Student: The target is a DNA-packaging protein from Eubacteriales: MTVLTDERRAGLLAYCRIEEPTAEELLTLETLYDAAVGYLEGAGISQPAPGTPRAAQYDLAVNFMVLRDFDLRDAEVTGTIQDNPAFRRLITQLKLTEPREEA

The starting nanobody is: QVQLQESGGGLVQAGGSLRLSCAASGNTSRILIMGWYRQAPGKERELVAGINSAGFTVYADSVKGRFTISRDNAKNTVYLQMNSLKPEDTAVYYCAVNLRGLSIRVSDMQYWGQGTQVTVSS

Co-folded model of the target and the binder:
């Protein structure tokens, strides 16, 4: 289980423009946050050190995914969600710039 | 309080195109999700396409690849470009929006337009 700090949760609520969240909405946000982090890890994008410019880009990618999936969470019943170009560019940049160390 | 005005409906032959517009007025600064929905006679209103404030979109499987939703936030207007129209697309098309962290499902939309008829003849 990924730990979502109170500060990060407050940031997600603000980004998604959720005022006075219900218990269900809070649980949904935590689930979506964990899914977003897991997706990025599976795509080869590691969580950066806090306070770096890369951490801000990573957090923005997470914010995009959480907002998309929160707003459109019932869409899989009726349709297919498509990513926007800004999100795709951000993911590509994060992949291409992932720090590496030789084994 | 938000008012929505659809335009652009009409009669078109199968294979043709139409572009729907929906202009929002009133307290529009808090609009988060905008969508197009349709209702054919004897059927329930269904999602056609939706777009959130970050520009992510969703399309019903029946219209994917043929319809394109877009929004102009400066004009508080959402558009639906409908290409390769089929008789099955015949319906009243409704614009709808919501103002808080609610979903795109029909029951969560807070404000609705009056609807515009789209009729596709074979």

Tutor: All structures and outcomes here are computer predictions, and real binding may differ.

Student: Numbering sequentially along each chain, the first change is tryptophan in place of the binder's Phe56, in CDR2. Does it retain less predicted affinity than the start?

Tutor: Phe56 has no dependable contacts, since the starting design cannot be confidently placed. The variant is predicted to hold far more affinity and becomes the running best. Trp56 rests against the target's Phe64, Arg68, Asn84 and Phe87 and hydrogen-bonds to the Phe64 backbone. Its larger ring, with an NH that phenylalanine lacks, probably anchors the binder.

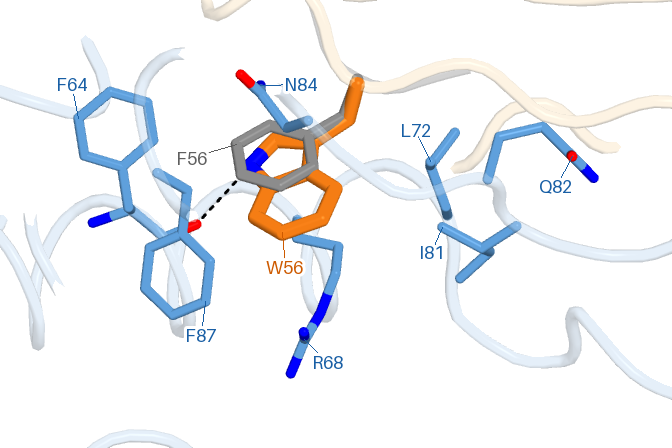
Tryptophan in place of Phe56, with the old side chain gray, the new one orange, and target residues including Phe64, Arg68 and Phe87 blue. Throughout, dashed lines are the polar contacts of just the one model drawn; the description keeps to bonds found in a majority of the models.

Student: In CDR3, Leu102 only grazes the target's Glu25, Phe70, Asp71 and Arg73. Is tyrosine there an improvement?

Tutor: No, predicted binding is about the same, so leucine stays. Tyr102 merely brushes the target's Asp71 and Arg73, so the ring seems to add little.

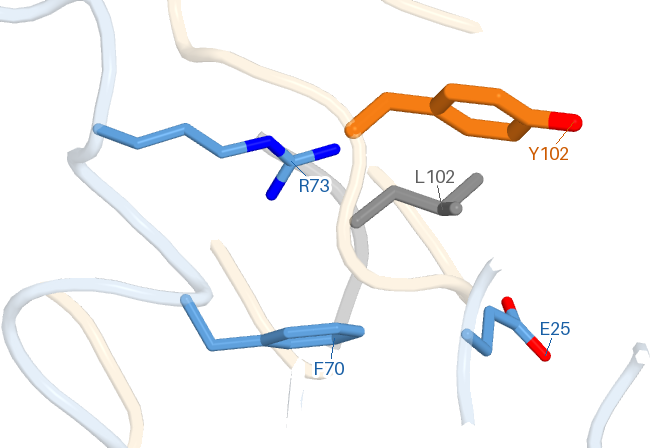
Tyrosine in place of Leu102, with the target's Glu25, Phe70 and Arg73.

Student: Its neighbor Gly101 lightly touches the target's Phe70, Asp71 and Arg73. Does tyrosine in its place improve recognition?

Tutor: No, predicted recognition worsens sharply, and no reliable pose remains. The loop may need glycine's small size or flexibility here.

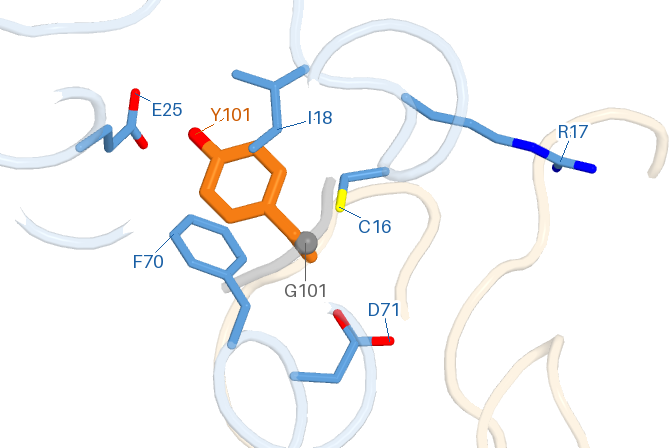
Tyrosine in place of Gly101, with the target's Cys16, Arg17, Phe70 and Asp71.

Student: Thr57, in CDR2, shares a backbone hydrogen bond with the target's Gln82. Does valine there push affinity up or down?

Tutor: Neither appreciably, in the model, so threonine stays. Val57 keeps the bond and adds contact with Gln82, apparently too little to matter.

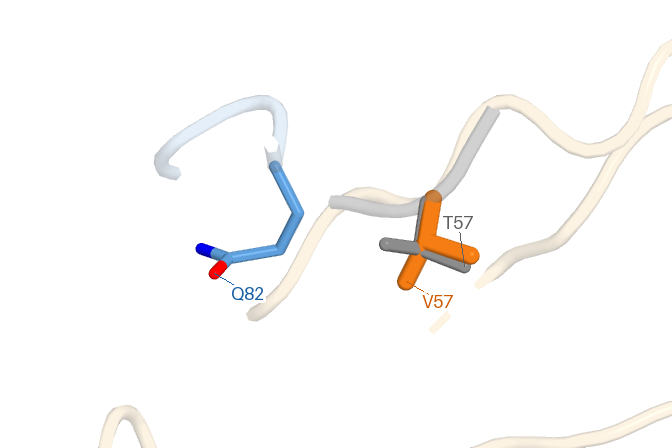
Valine in place of Thr57, with the target's Gln82.

Student: In CDR3, Arg100 forms a salt bridge with the target's Glu25, while Ile104 bonds backbone to backbone with Asp71 and leans on Leu72. Gain, loss or no change from asparagine in place of Arg100 and valine in place of Ile104?

Tutor: A large predicted loss, with no trustworthy pose. Removing the charge or shortening the hydrophobic side chain could each be responsible.

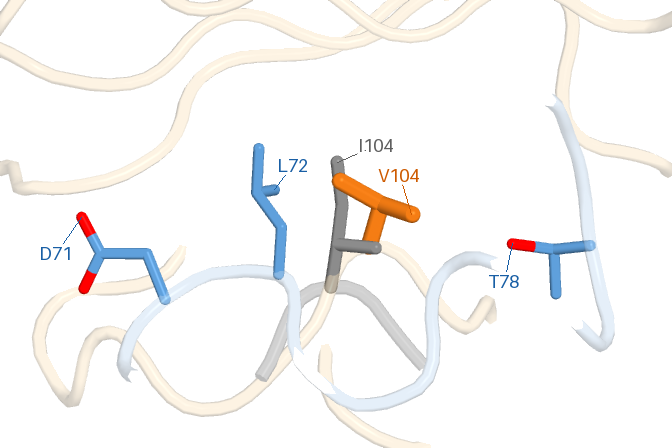
Valine in place of Ile104, with the target's Asp71, Leu72 and Thr78.

Student: Arg30, in CDR1, makes a salt bridge with the target's Glu19, and Ser53, in CDR2, skims its Leu67. With methionine in place of Arg30 and glycine in place of Ser53, is less affinity retained?

Tutor: Yes, far less is predicted, and the binder's placement becomes uncertain. The lost charge pair or a looser CDR2 might explain it, but the changes cannot be separated.

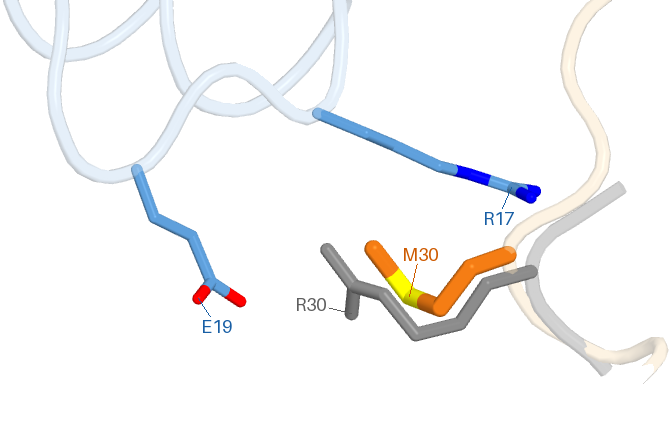
Methionine in place of Arg30, overlaid on the earlier design's pose, with the target's Arg17 and Glu19.

Student: Asn52, in CDR2, sits against the target's Asp71 and hydrogen-bonds to it. Is it an improvement to put tyrosine there, with glycine in place of the loosely touching Leu102?

Tutor: No, a predicted regression, so neither is kept. Tyr52 lies against the target's Leu67 and Asp71 without that bond, while the Gly102 backbone bonds to Asp71 and Arg73. Losing asparagine's bond may outweigh the new contacts.

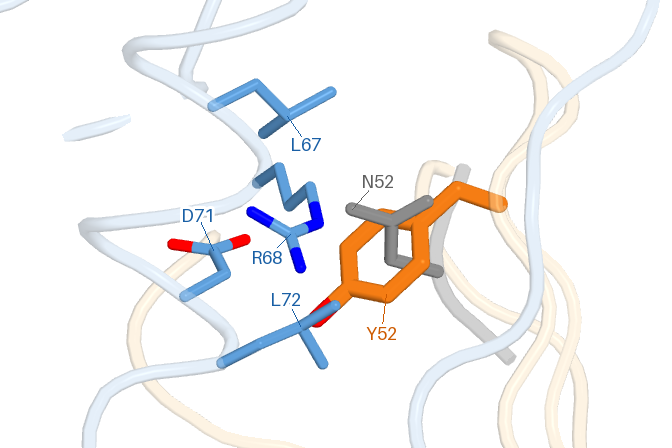
Tyrosine in place of Asn52, with the target's Leu67, Arg68, Asp71 and Leu72.

Student: Does glycine alone in place of Asn52, the partner of the target's Asp71, improve recognition?

Tutor: No, modelled recognition is much worse, without a convincing pose. Glycine has no side chain to offer Asp71, which suggests that contact matters.

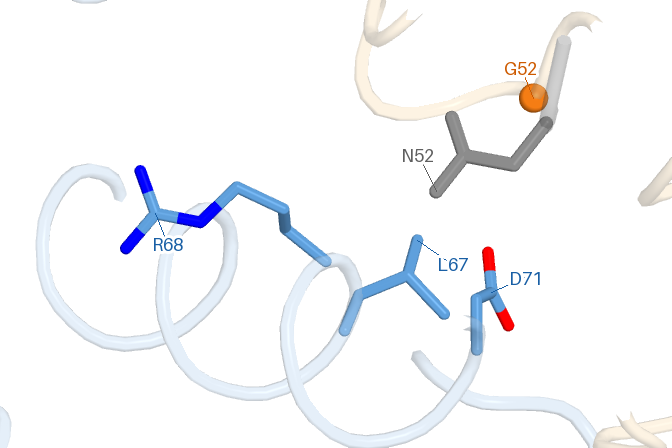
Glycine in place of Asn52, with the target's Leu67, Arg68 and Asp71.

Student: Trp56 nestles among the target's Phe64, Arg68, Asn84 and Phe87. Does glutamine in its place move affinity up or down?

Tutor: Far down, by prediction, and the pose is no longer dependable. Glutamine can donate a hydrogen bond too, so the broad ring is probably what is missed.

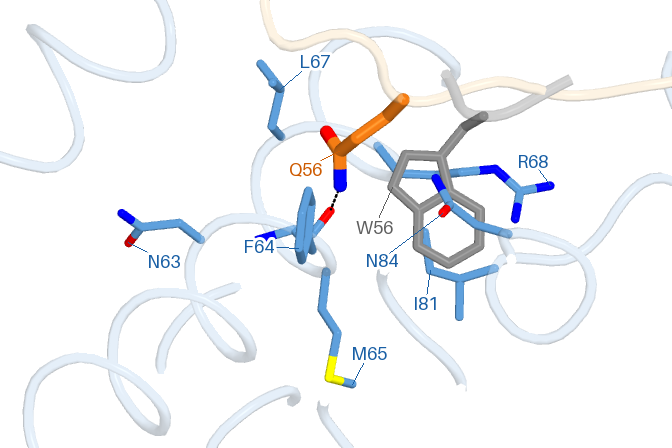
Glutamine in place of Trp56, with the target's Phe64, Arg68, Ile81 and Asn84.

Student: Gain, loss or no change from threonine in place of Asn52, which still hydrogen-bonds to the target's Asp71?

Tutor: A large predicted loss, again with uncertain placement. Polarity alone seems insufficient, perhaps because threonine's hydroxyl lacks the reach of asparagine's amide.

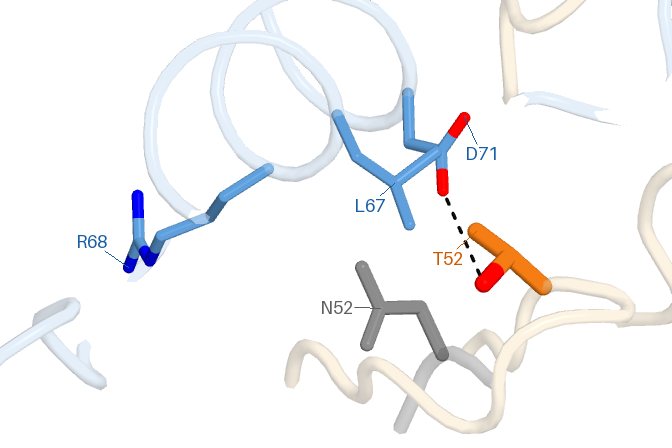
Threonine in place of Asn52, with the target's Leu67, Arg68 and Asp71.

Student: Does isoleucine in place of Thr57, whose backbone pairs with the target's Gln82, leave less affinity?

Tutor: No, it is predicted to hold more, and this becomes the running best. Ile57 keeps the backbone bond and presses against Gln82, while the binder's Trp56 now also meets the target's Ile81. Valine touched Gln82 too, so isoleucine's extra carbon may give a snugger fit.

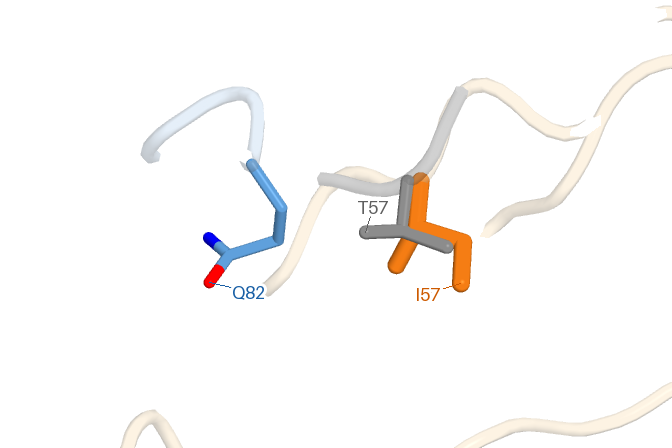
Isoleucine in place of Thr57, with the target's Gln82.

Student: Arg30 still pairs with the target's Glu19, and Leu102 still makes only glancing contacts. Are tyrosine in place of Arg30 and glycine in place of Leu102 an improvement?

Tutor: Yes, a large predicted improvement, and both join the running best. Tyr30 lies against the target's Arg17, the Gly102 backbone bonds to its Asp71, and the binder's Arg105 gains contact with Glu76. Aromatic rings suit arginine, and glycine may let CDR3 settle closer, but neither change can take sole credit.

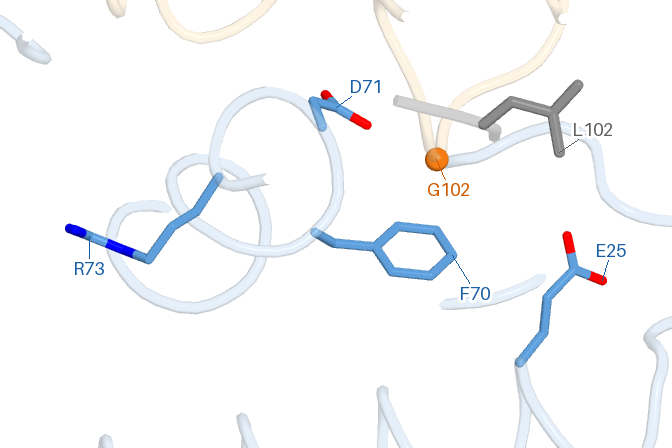
Glycine in place of Leu102, with the target's Glu25, Phe70, Asp71 and Arg73.

Student: Gly101 now shares a backbone bond with the target's Cys16, and Ile104 still holds its Asp71 and Leu72. Do tyrosine in place of Gly101 and valine in place of Ile104 improve recognition?

Tutor: No, predicted recognition worsens greatly. Tyr101 bonds to the target's Arg73 and Val104 still touches Leu72, but the backbone bonds to Cys16 and Asp71 disappear, and the binder's Arg100 trades Glu25 for Glu19. CDR3 seems displaced, plausibly by the tyrosine, which was also costly alone.

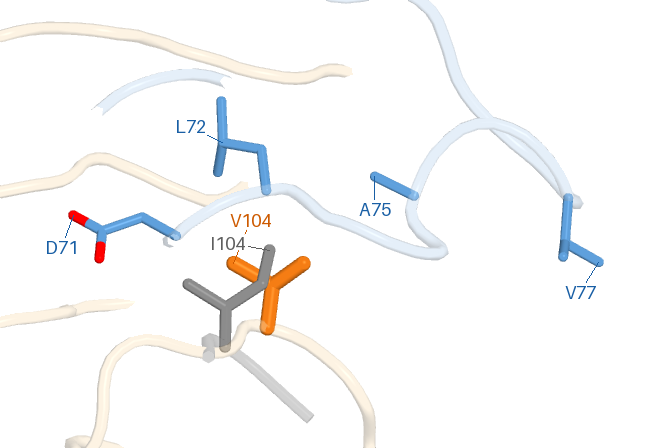
Valine in place of Ile104, with the target's Asp71, Leu72, Ala75 and Val77.

Student: Ile57 has both a backbone bond and close packing with the target's Gln82. Does tyrosine there send affinity up or down?

Tutor: Down, in the model, so isoleucine stays. Tyr57 keeps both interactions, so these don't explain the drop. Elsewhere contacts shift, with the binder's Val58 leaving the target's Gly79 and Arg105 leaving Glu76, so the ring may nudge the pose.

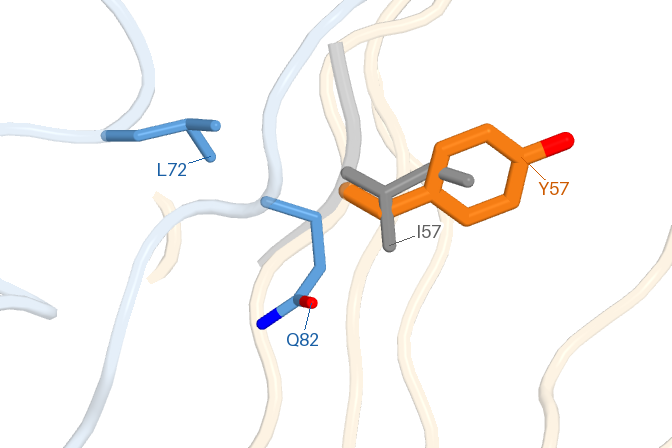
Tyrosine in place of Ile57, with the target's Leu72 and Gln82.

Student: Arg100 touches the target's Ile18 and pairs with Glu25, while Ile104 holds Asp71 and Leu72. Gain, loss or no change from valine in place of Arg100 and phenylalanine in place of Ile104?

Tutor: A large predicted loss. Val100 touches the target's Glu19 but cannot form a salt bridge, and Phe104 meets Leu72 without the backbone bond to Asp71. Either missing interaction could contribute.

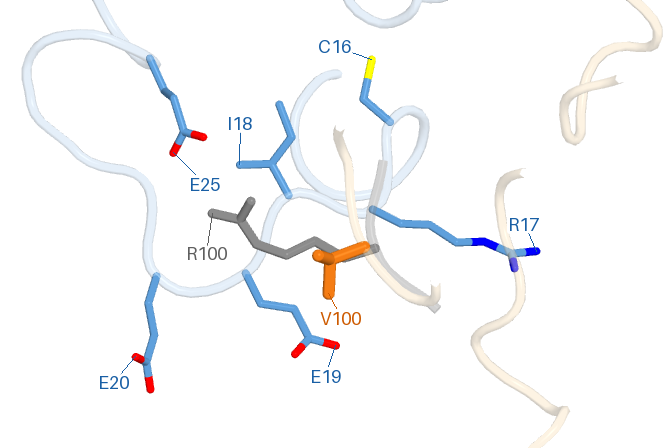
Valine in place of Arg100, with the target's Ile18, Glu19 and Glu25.

Student: Trp56 contacts the target's Phe64, Arg68, Ile81, Asn84 and Phe87. Does arginine in its place retain less affinity?

Tutor: Yes, far less is expected, and no credible pose emerges. A flexible, positive side chain probably suits neither the hydrophobic residues nor the target's own Arg68.

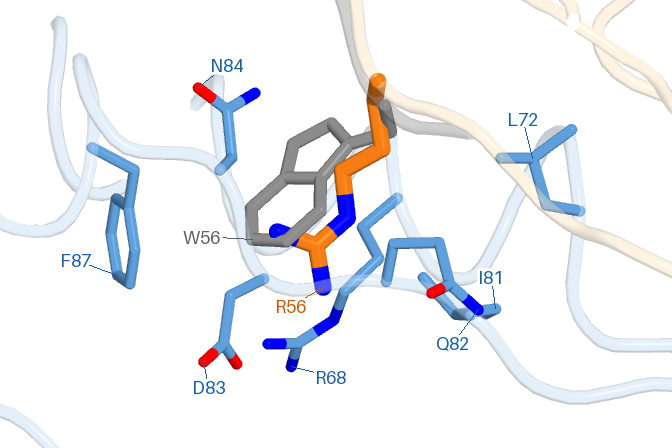
Arginine in place of Trp56, overlaid on the earlier design's pose, with the target's Arg68, Ile81 and Phe87.

Student: Which design is best overall?

Tutor: The one with Tyr30, Trp56, Ile57 and Gly102, which has a confident pose and is predicted to bind far better than the start: QVQLQESGGGLVQAGGSLRLSCAASGNTSYILIMGWYRQAPGKERELVAGINSAGWIVYADSVKGRFTISRDNAKNTVYLQMNSLKPEDTAVYYCAVNLRGGSIRVSDMQYWGQGTQVTVSS

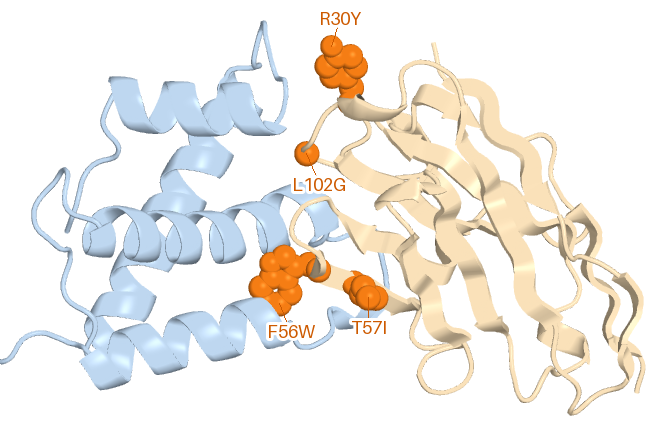
The final complex, with the target pale blue, the binder pale orange and side chains that differ from the start as orange spheres.

Student: What does this target want from a binder?

Tutor: In CDR2, the predictions favor tryptophan at 56 against the target's Phe64 and Phe87, asparagine at 52 for its Asp71, and isoleucine at 57, in a stretch whose backbone pairs with the target's Thr80 and Gln82.

In CDR3, they favor glycine at 101, bonding to the target's Cys16. From paired changes only, they also favor glycine at 102 and isoleucine at 104 for backbone bonds to Asp71, arginine at 100 for Glu25, and CDR1 tyrosine at 30 against Arg17. The binder's Arg105, never varied, adds salt bridges to the target's Asp74 and Glu76.

They argue against replacing Trp56 or Asn52, putting tyrosine at 57 or 101, and disturbing the backbone bonds that hold CDR3 to the target.